# Nanobody designs against an LGFP repeat-containing protein

The target was an LGFP repeat-containing protein from Mycobacteriaceae, possibly a single domain of it.

Target sequence: MAPSSTGAAPTSTQIAGKNGTEYTVEGPILAKWETLNDEQKKDLGAPYDNQKNTLDNSGVYQQYDGGVLIYRNGGPVYLVWGKIRDAWNDNQASQGKLGYPTADEMKEPDGSYKSTFEHGTITWKEGDEKATVTAS

Starting nanobody (VHH), numbered sequentially along the chain: QVQLQESGGGLVQAGGSLRLSCAASGSTSKIKIMGWYRQAPGKEREFVAGISSLGYALYADSVKGRFTISRDNDTVYLQMNSLKPEDTAVYYCAASKDVFDFGLSGADYWGQGTQVTVSS

All structures and effects on binding described here were predicted by computer, and none was measured.

## Gly106 to Arg

The first design changed Gly106, in the binder's CDR3, to Arg. The glycine had made no consistent contact with the target. The Arg106 variant was predicted to be a stronger binder than the starting nanobody, and it became the working design.

Arg106 lay against target Tyr48 and formed a salt bridge with target Asp65. Arginine probably suited the spot because its long stem can rest on an aromatic ring while its charged tip reaches a carboxylate. Elsewhere, binder Lys30 replaced Lys32 as the salt-bridge partner of target Asp90, which also brought it near the like charge of target Lys130. Binder Leu54 and Leu58 lost their packing on target Gln92 and Leu55, respectively.

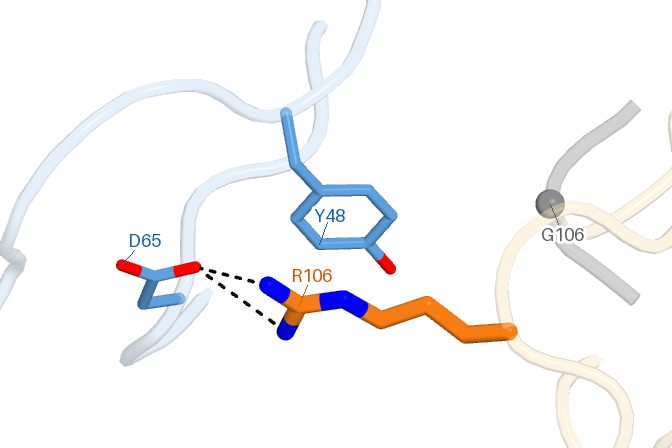
Gly106 to Arg near target Tyr48 and Asp65, with the old residue in gray, the new side chain in orange and target residues in blue. These views use one predicted model apiece and draw its polar contacts as dashes; the description keeps to bonds found in a majority of the models.

## Phe102 to Lys

Binder Phe102, in CDR3, had packed against target Leu55 and Tyr61 and was changed to Lys. On evaluation, this binder was predicted to bind far more weakly than the working design.

No reliable bound structure emerged. The likely cause was the loss of a broad nonpolar ring, together with the cost of placing a charge against a hydrophobic patch. Phe102 was kept.

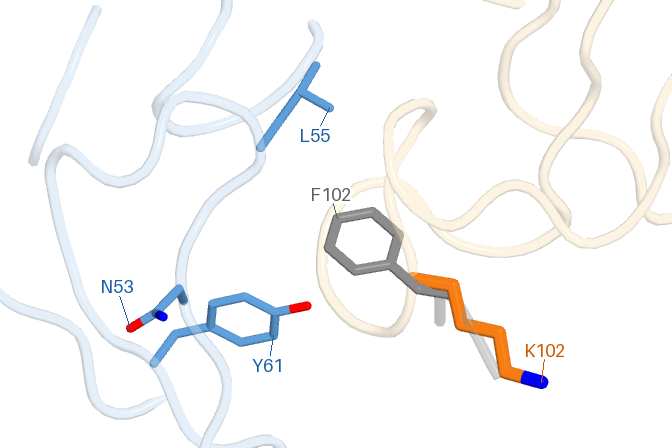
Phe102 to Lys, with target Asn53, Leu55 and Tyr61.

## Ser52 to Tyr

In the binder's CDR2, Ser52 had no lasting contact with the target and was changed to Tyr. The computed result was a large regression from the working design.

The variant could not be placed on the target with confidence, and no lost contact accounts for this. A bulky ring may have crowded the neighboring binder loops, so that a position outside the interface still affected its shape. The serine stayed.

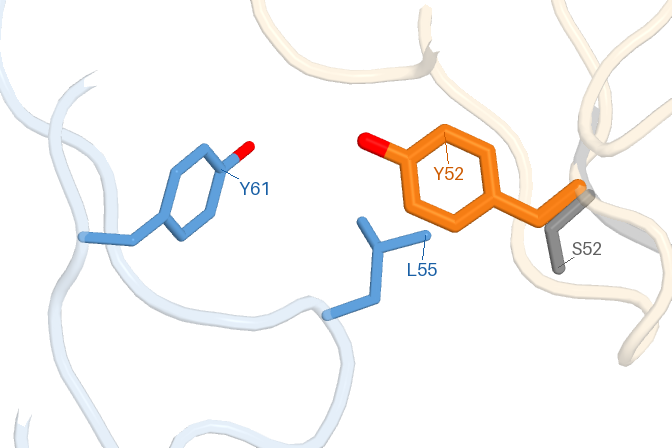
Ser52 to Tyr, laid onto the earlier design's pose, with target Leu55 and Tyr61.

## Arg106 to Tyr

Binder Arg106, which rested on target Tyr48 and paired with target Asp65, was changed to Tyr. With this modification, predicted affinity fell sharply.

The binding mode became uncertain. Tyrosine could in principle pack on another ring, but it has no positive charge to offer Asp65. Glycine had also lacked that charge and still gave a bound structure, so the rigid ring may have fitted poorly as well. Arg106 remained.

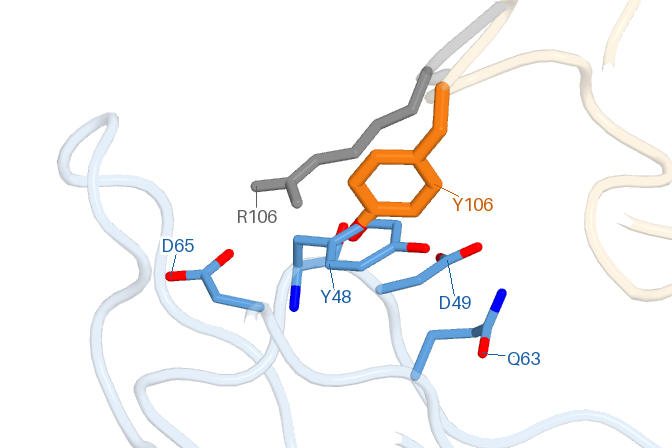
Arg106 to Tyr, laid onto the earlier design's pose, with target Tyr48, Asp49, Gln63 and Asp65.

## Phe100 to Thr

Binder Phe100, in CDR3, was changed to Thr. Its ring had sat among target Tyr61, Gln63, Ile70, Trp88 and Ala93, while its backbone hydrogen-bonded to Tyr61. The prediction was that this change would severely compromise binding.

No dependable complex was obtained. Threonine is short and partly polar, and it probably left this largely hydrophobic pocket underfilled. The change was dropped.

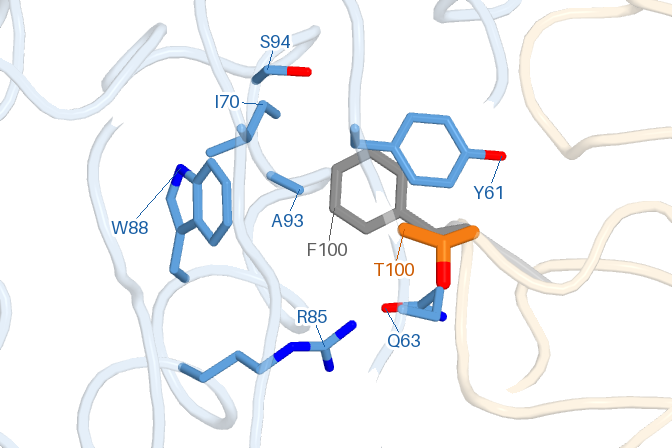
Phe100 to Thr, laid onto the earlier design's pose, with target Tyr61, Gln63, Ile70, Arg85, Trp88, Ala93 and Ser94.

## Asp101 to Tyr

The next CDR3 residue of the binder, Asp101, had only grazed target Gln63 and was changed to Tyr. The predicted effect on binding was strongly detrimental.

The variant had no well-defined position on the target, which so faint a contact does not explain. The aspartate may have helped shape the loop between Phe100 and Phe102, or there may have been no room for a ring. Asp101 was retained.

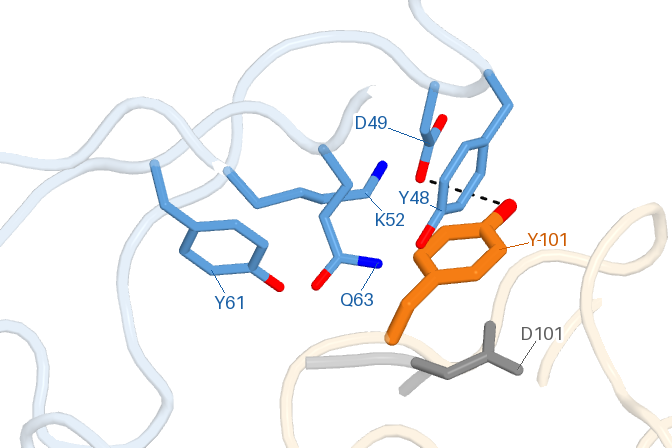
Asp101 to Tyr, with target Tyr48, Asp49, Lys52, Tyr61 and Gln63.

## Phe100 to Tyr

Binder Phe100, seated in the pocket around target Tyr61, Ile70 and Trp88, was changed to Tyr. This variant was predicted to be a much weaker binder than the working design.

Its placement was unreliable, although the only addition was a hydroxyl group. The pocket may have been too tight for the longer side chain, or may have buried the hydroxyl without a hydrogen-bond partner. The working design kept Phe100.

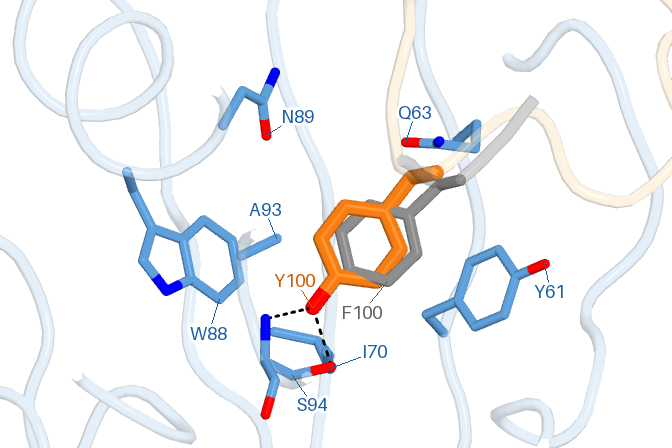
Phe100 to Tyr, with target Tyr61, Gln63, Ile70, Trp88, Asn89, Ala93 and Ser94.

## Val99 to Leu

Binder Val99, in CDR3, was changed to Leu. The valine had packed on target Gln92 and Ala93, with a backbone hydrogen bond to target Asn89. This binder was computed to bind more weakly than the working design.

Leu99 held on to Asn89 and Gln92 but touched target Leu55 in place of Ala93. Binder Leu54 gained packing on target Gln95, while binder Ser53 lost its hydrogen bond to Gln92, and binder Lys30 and Lys32 stopped packing on target Asp90. The longer side chain seems to have nudged the neighboring loops out of position. Val99 stayed.

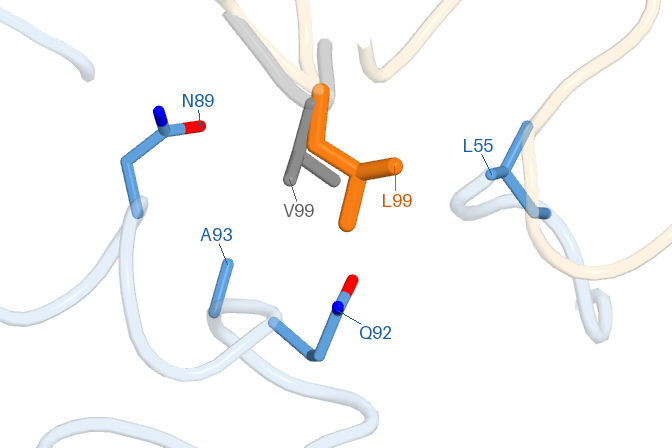
Val99 to Leu, with target Leu55, Asn89, Gln92 and Ala93.

## Ser53 to Arg

In CDR2, binder Ser53 had hydrogen-bonded to target Gln92 and was changed to Arg. The prediction was a major step back from the working design.

No trustworthy bound structure resulted. Arginine can form hydrogen bonds too, but it was probably too long for a place where serine already reached the target. The change was not kept.

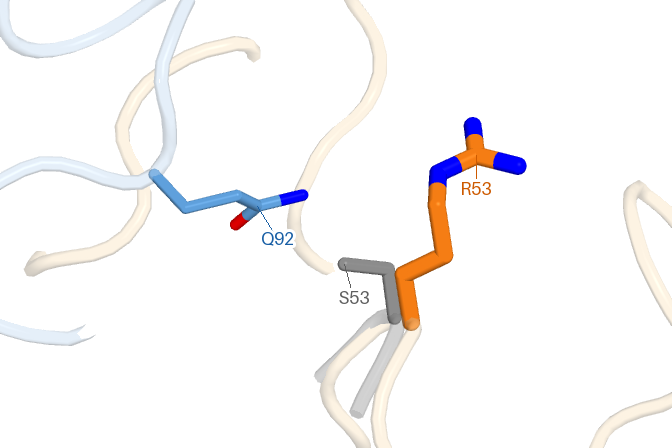
Ser53 to Arg, laid onto the earlier design's pose, with target Gln92.

## Val99 to Tyr and Arg106 to Tyr

This design changed binder Val99 and Arg106 both to Tyr. Val99 had contacted target Asn89, Gln92 and Ala93, and Arg106 had contacted target Tyr48 and Asp65. With the pair in place, computed affinity dropped steeply.

The complex could not be modelled with confidence. Tyr106 alone had already done as much, so the result said little about Tyr99. Neither change was carried forward.

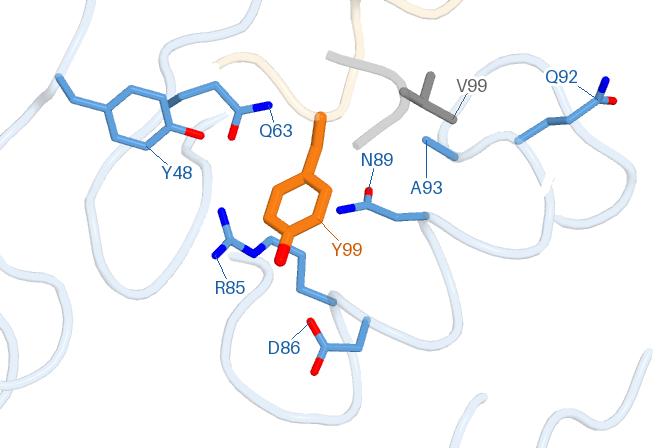
Val99 to Tyr, with target Tyr48, Gln63, Arg85, Asp86, Asn89, Gln92 and Ala93.

## Phe100 to Leu

Binder Phe100, which touched target Tyr61, Gln63, Ile70, Trp88 and Ala93, was changed to Leu. According to the prediction, this change would probably improve binding, and the variant became the working design.

Leu100 kept the backbone hydrogen bond to Tyr61 and packed on Tyr61, Trp88 and Ala93, though no longer on Gln63 or Ile70. Binder Ser105 gained a hydrogen bond to target Asp49, while binder Asp101 came near that residue's like charge. Binder Lys30 moved away from target Lys130, and both it and Lys32 lost packing on target Asp90. Taken with the Thr and Tyr results, this suggested a pocket that favors a wholly nonpolar side chain of moderate size.

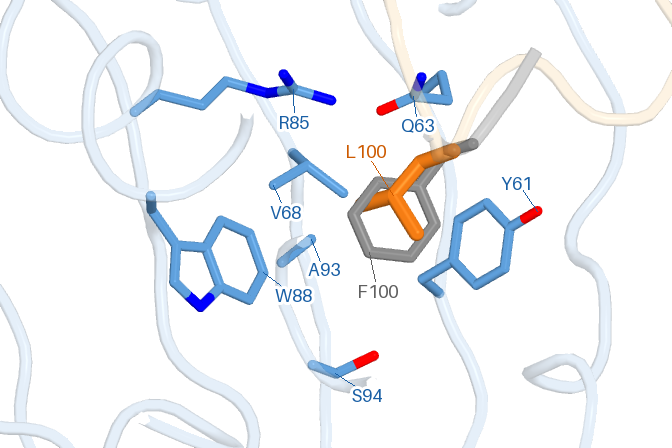
Phe100 to Leu, with target Tyr61, Gln63, Val68, Arg85, Trp88, Ala93 and Ser94.

## Lys32 to Tyr

Binder Lys32, in CDR1, was by now only brushing target Asn89, Asp90 and Gln92, and it was changed to Tyr. The predicted effect on binding was roughly neutral.

Tyr32 packed on Gln92, and binder Lys30 again approached the positive charge of target Lys130. The two effects may have offset each other, or this edge of the interface may simply have contributed little. Lys32 was kept.

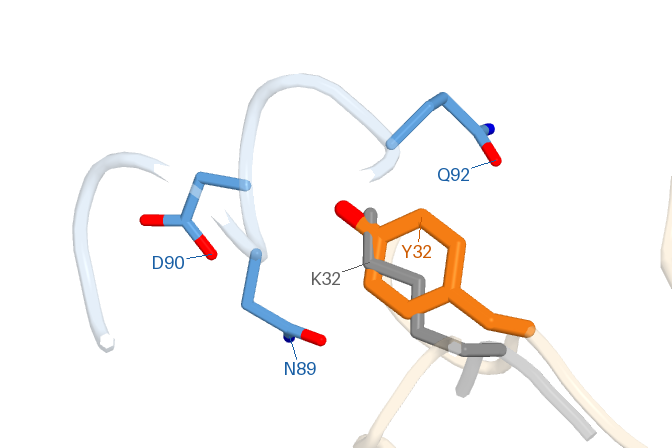
Lys32 to Tyr, with target Asn89, Asp90 and Gln92.

## Ser53 to Thr and Ala57 to Thr

In the binder's CDR2, Ser53 and Ala57 were both changed to Thr. Ser53 was now in only marginal contact with target Gln92, and Ala57 had no regular contact. The double variant was predicted to be a stronger binder than the working design and took its place.

Thr53 hydrogen-bonded to Gln92, while Thr57 just reached target Leu55. Threonine keeps serine's hydroxyl on a more constrained side chain, which may have steadied the bond. Neither change was tested alone, so the gain could not be assigned to either.

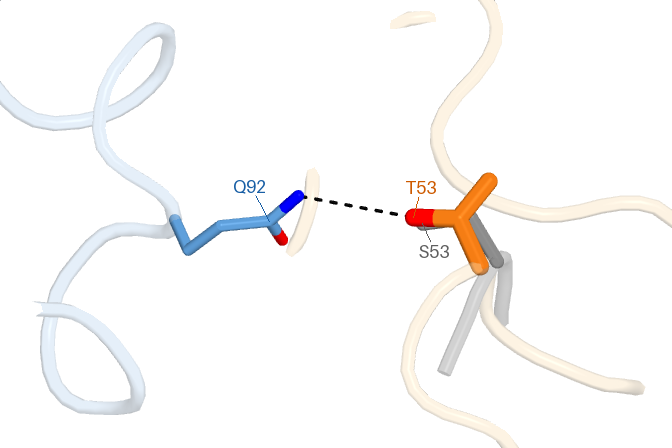
Ser53 to Thr, with target Gln92.

## Gly103 to Glu

Binder Gly103, in CDR3, had no stable contact with the target and was changed to Glu. This binder was expected to bind about as strongly as the working design.

Glu103 packed against target Lys52 and formed a salt bridge with it. Exposed ion pairs often yield little because both partners must give up water, which may have been the case here. The glycine remained.

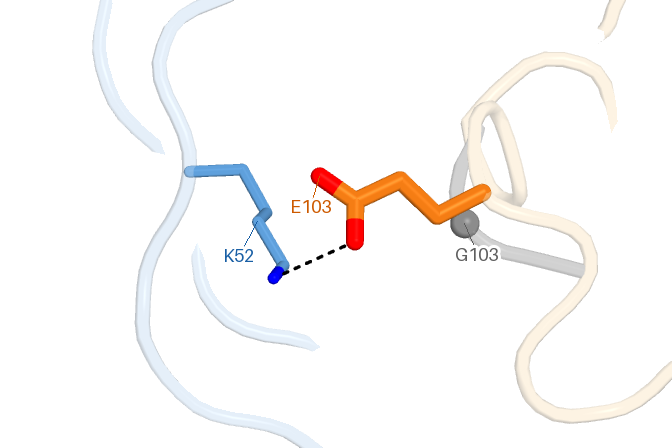
Gly103 to Glu, with target Lys52.

## Leu58 to Ala and Gly103 to Glu

Binder Leu58, in CDR2, was changed to Ala, together with Gly103 to Glu. Leu58 had lightly touched target Leu55, and Gly103 had no steady partner. The prediction showed essentially no change from the working design.

Ala58 still skimmed Leu55, Glu103 again paired with target Lys52, and binder Tyr56 gained packing on target Gln95. Since Glu103 alone had been neutral, the Leu58 side chain appeared to contribute little. Neither change was adopted.

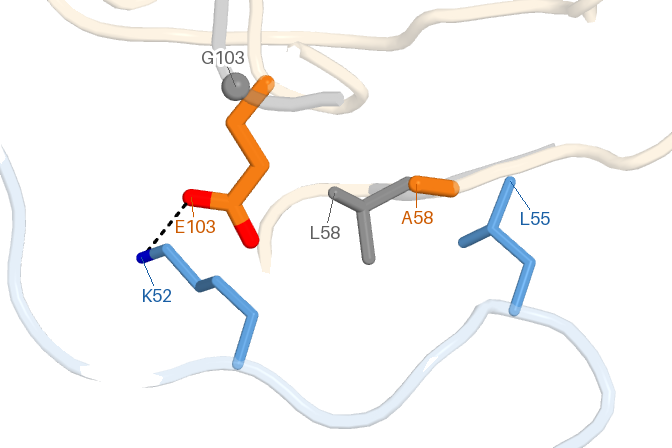
Gly103 to Glu and Leu58 to Ala, with target Lys52 and Leu55.

## Leu58 to Phe and Arg106 to Ile

Binder Leu58, at the fringe of target Leu55, was changed to Phe. Binder Arg106, the partner of target Tyr48 and Asp65, was changed to Ile. Predicted affinity fell a long way.

Phe58 packed on Leu55 and Ile106 on Tyr48, but the Asp65 salt bridge was gone, and binder Leu100 lost a contact it had been making with target Val68. The missing charge was the likeliest cause, in line with the Tyr106 result, although a cost from Phe58 could not be excluded. Both changes were discarded.

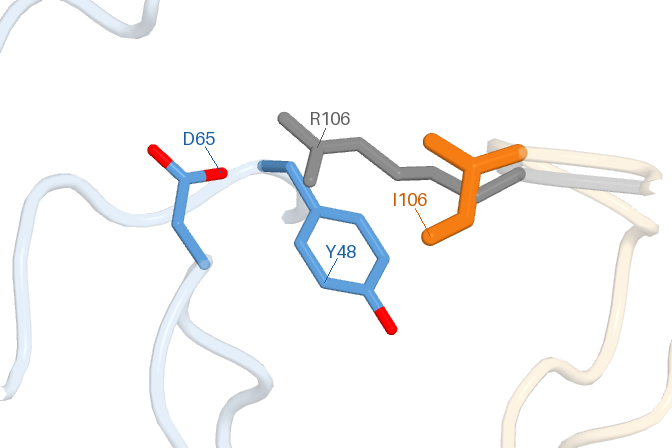
Arg106 to Ile, with target Tyr48 and Asp65.

## Phe102 to Leu and Arg106 to Glu

Binder Phe102 was changed to Leu and binder Arg106 to Glu. The phenylalanine had covered target Thr54, Leu55 and Tyr61, and the arginine had engaged target Tyr48 and Asp65. Together, the changes were predicted to weaken binding greatly.

Leu102 reached only Leu55. Glu106 still lay on Tyr48 but could not pair with the acidic Asp65, and binder Leu100 again lost target Val68. Both the smaller hydrophobic surface and the reversed charge were plausible causes, and this design could not separate them. The working design was unchanged.

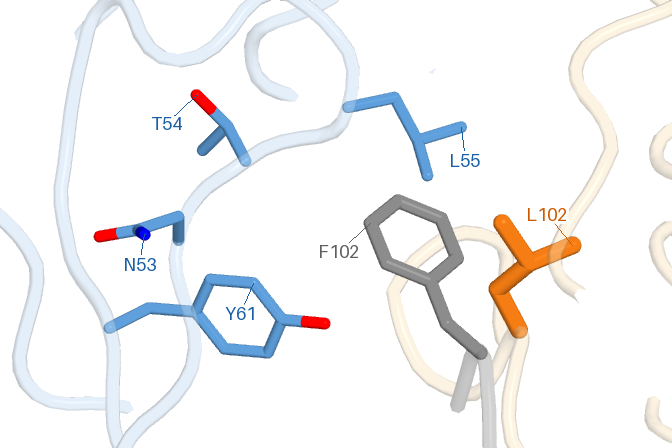
Phe102 to Leu, with target Asn53, Thr54, Leu55 and Tyr61.

## Thr53 to Ile and Gly103 to Ser

Binder Thr53, hydrogen-bonded to target Gln92, was changed to Ile, and binder Gly103, which lacked a steady contact, to Ser. The computed effect on binding was close to neutral.

Ile53 made only slight contact with Gln92, but binder Lys32 gained a hydrogen bond to it, and Ser103 formed one with target Asp49. Binder Leu100 lost its packing on target Val68. The new bonds may have made up for the losses, or the hydroxyl at position 53 may have mattered less than a compact shape. Neither change was kept.

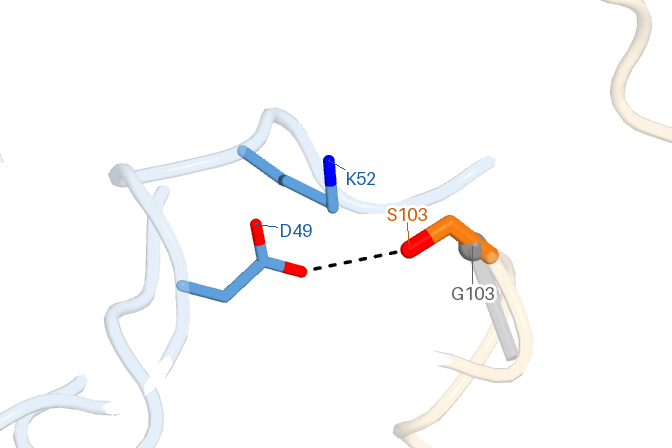
Gly103 to Ser, with target Asp49 and Lys52.

## The final design

The best design overall carried Ser53 to Thr, Ala57 to Thr, Phe100 to Leu and Gly106 to Arg. It was predicted to bind far better than the starting nanobody, with a confidently modelled interface.

Final sequence: QVQLQESGGGLVQAGGSLRLSCAASGSTSKIKIMGWYRQAPGKEREFVAGISTLGYTLYADSVKGRFTISRDNDTVYLQMNSLKPEDTAVYYCAASKDVLDFGLSRADYWGQGTQVTVSS

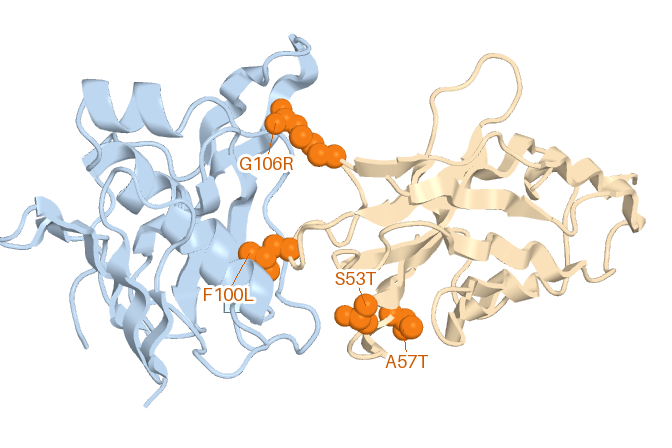
The whole final complex, with the target in pale blue, the binder in pale orange and the side chains that differ from the start as orange spheres.

## What this target wants from a binder

The predictions favored an interface carried mainly by CDR3. Binder position 100 did best with leucine, nestled among target Tyr61, Val68, Trp88 and Ala93. Beside it, they favored a compact valine at 99 against target Gln92 and Ala93, and phenylalanine at 102 across target Thr54, Leu55 and Tyr61. At 106 they favored arginine, which both packed on target Tyr48 and paired with target Asp65.

Polar contacts surrounded this core in the final model. Binder Asp98 bonded to target Gln63 and Arg85, Ser105 to target Asp49, and Lys30 to target Asp90, though none of these binder positions was varied. In CDR2, a compact residue at 53 suited the space next to target Gln92, and the best design had threonine at both 53 and 57. Binder positions 32, 58 and 103 tolerated some changes, but added contacts there brought no evident predicted gain.

The predictions argued against polar groups at binder position 100, lysine at 102, a longer side chain at 99, bulky residues at 52, 53 or 101, and giving up the arginine at 106.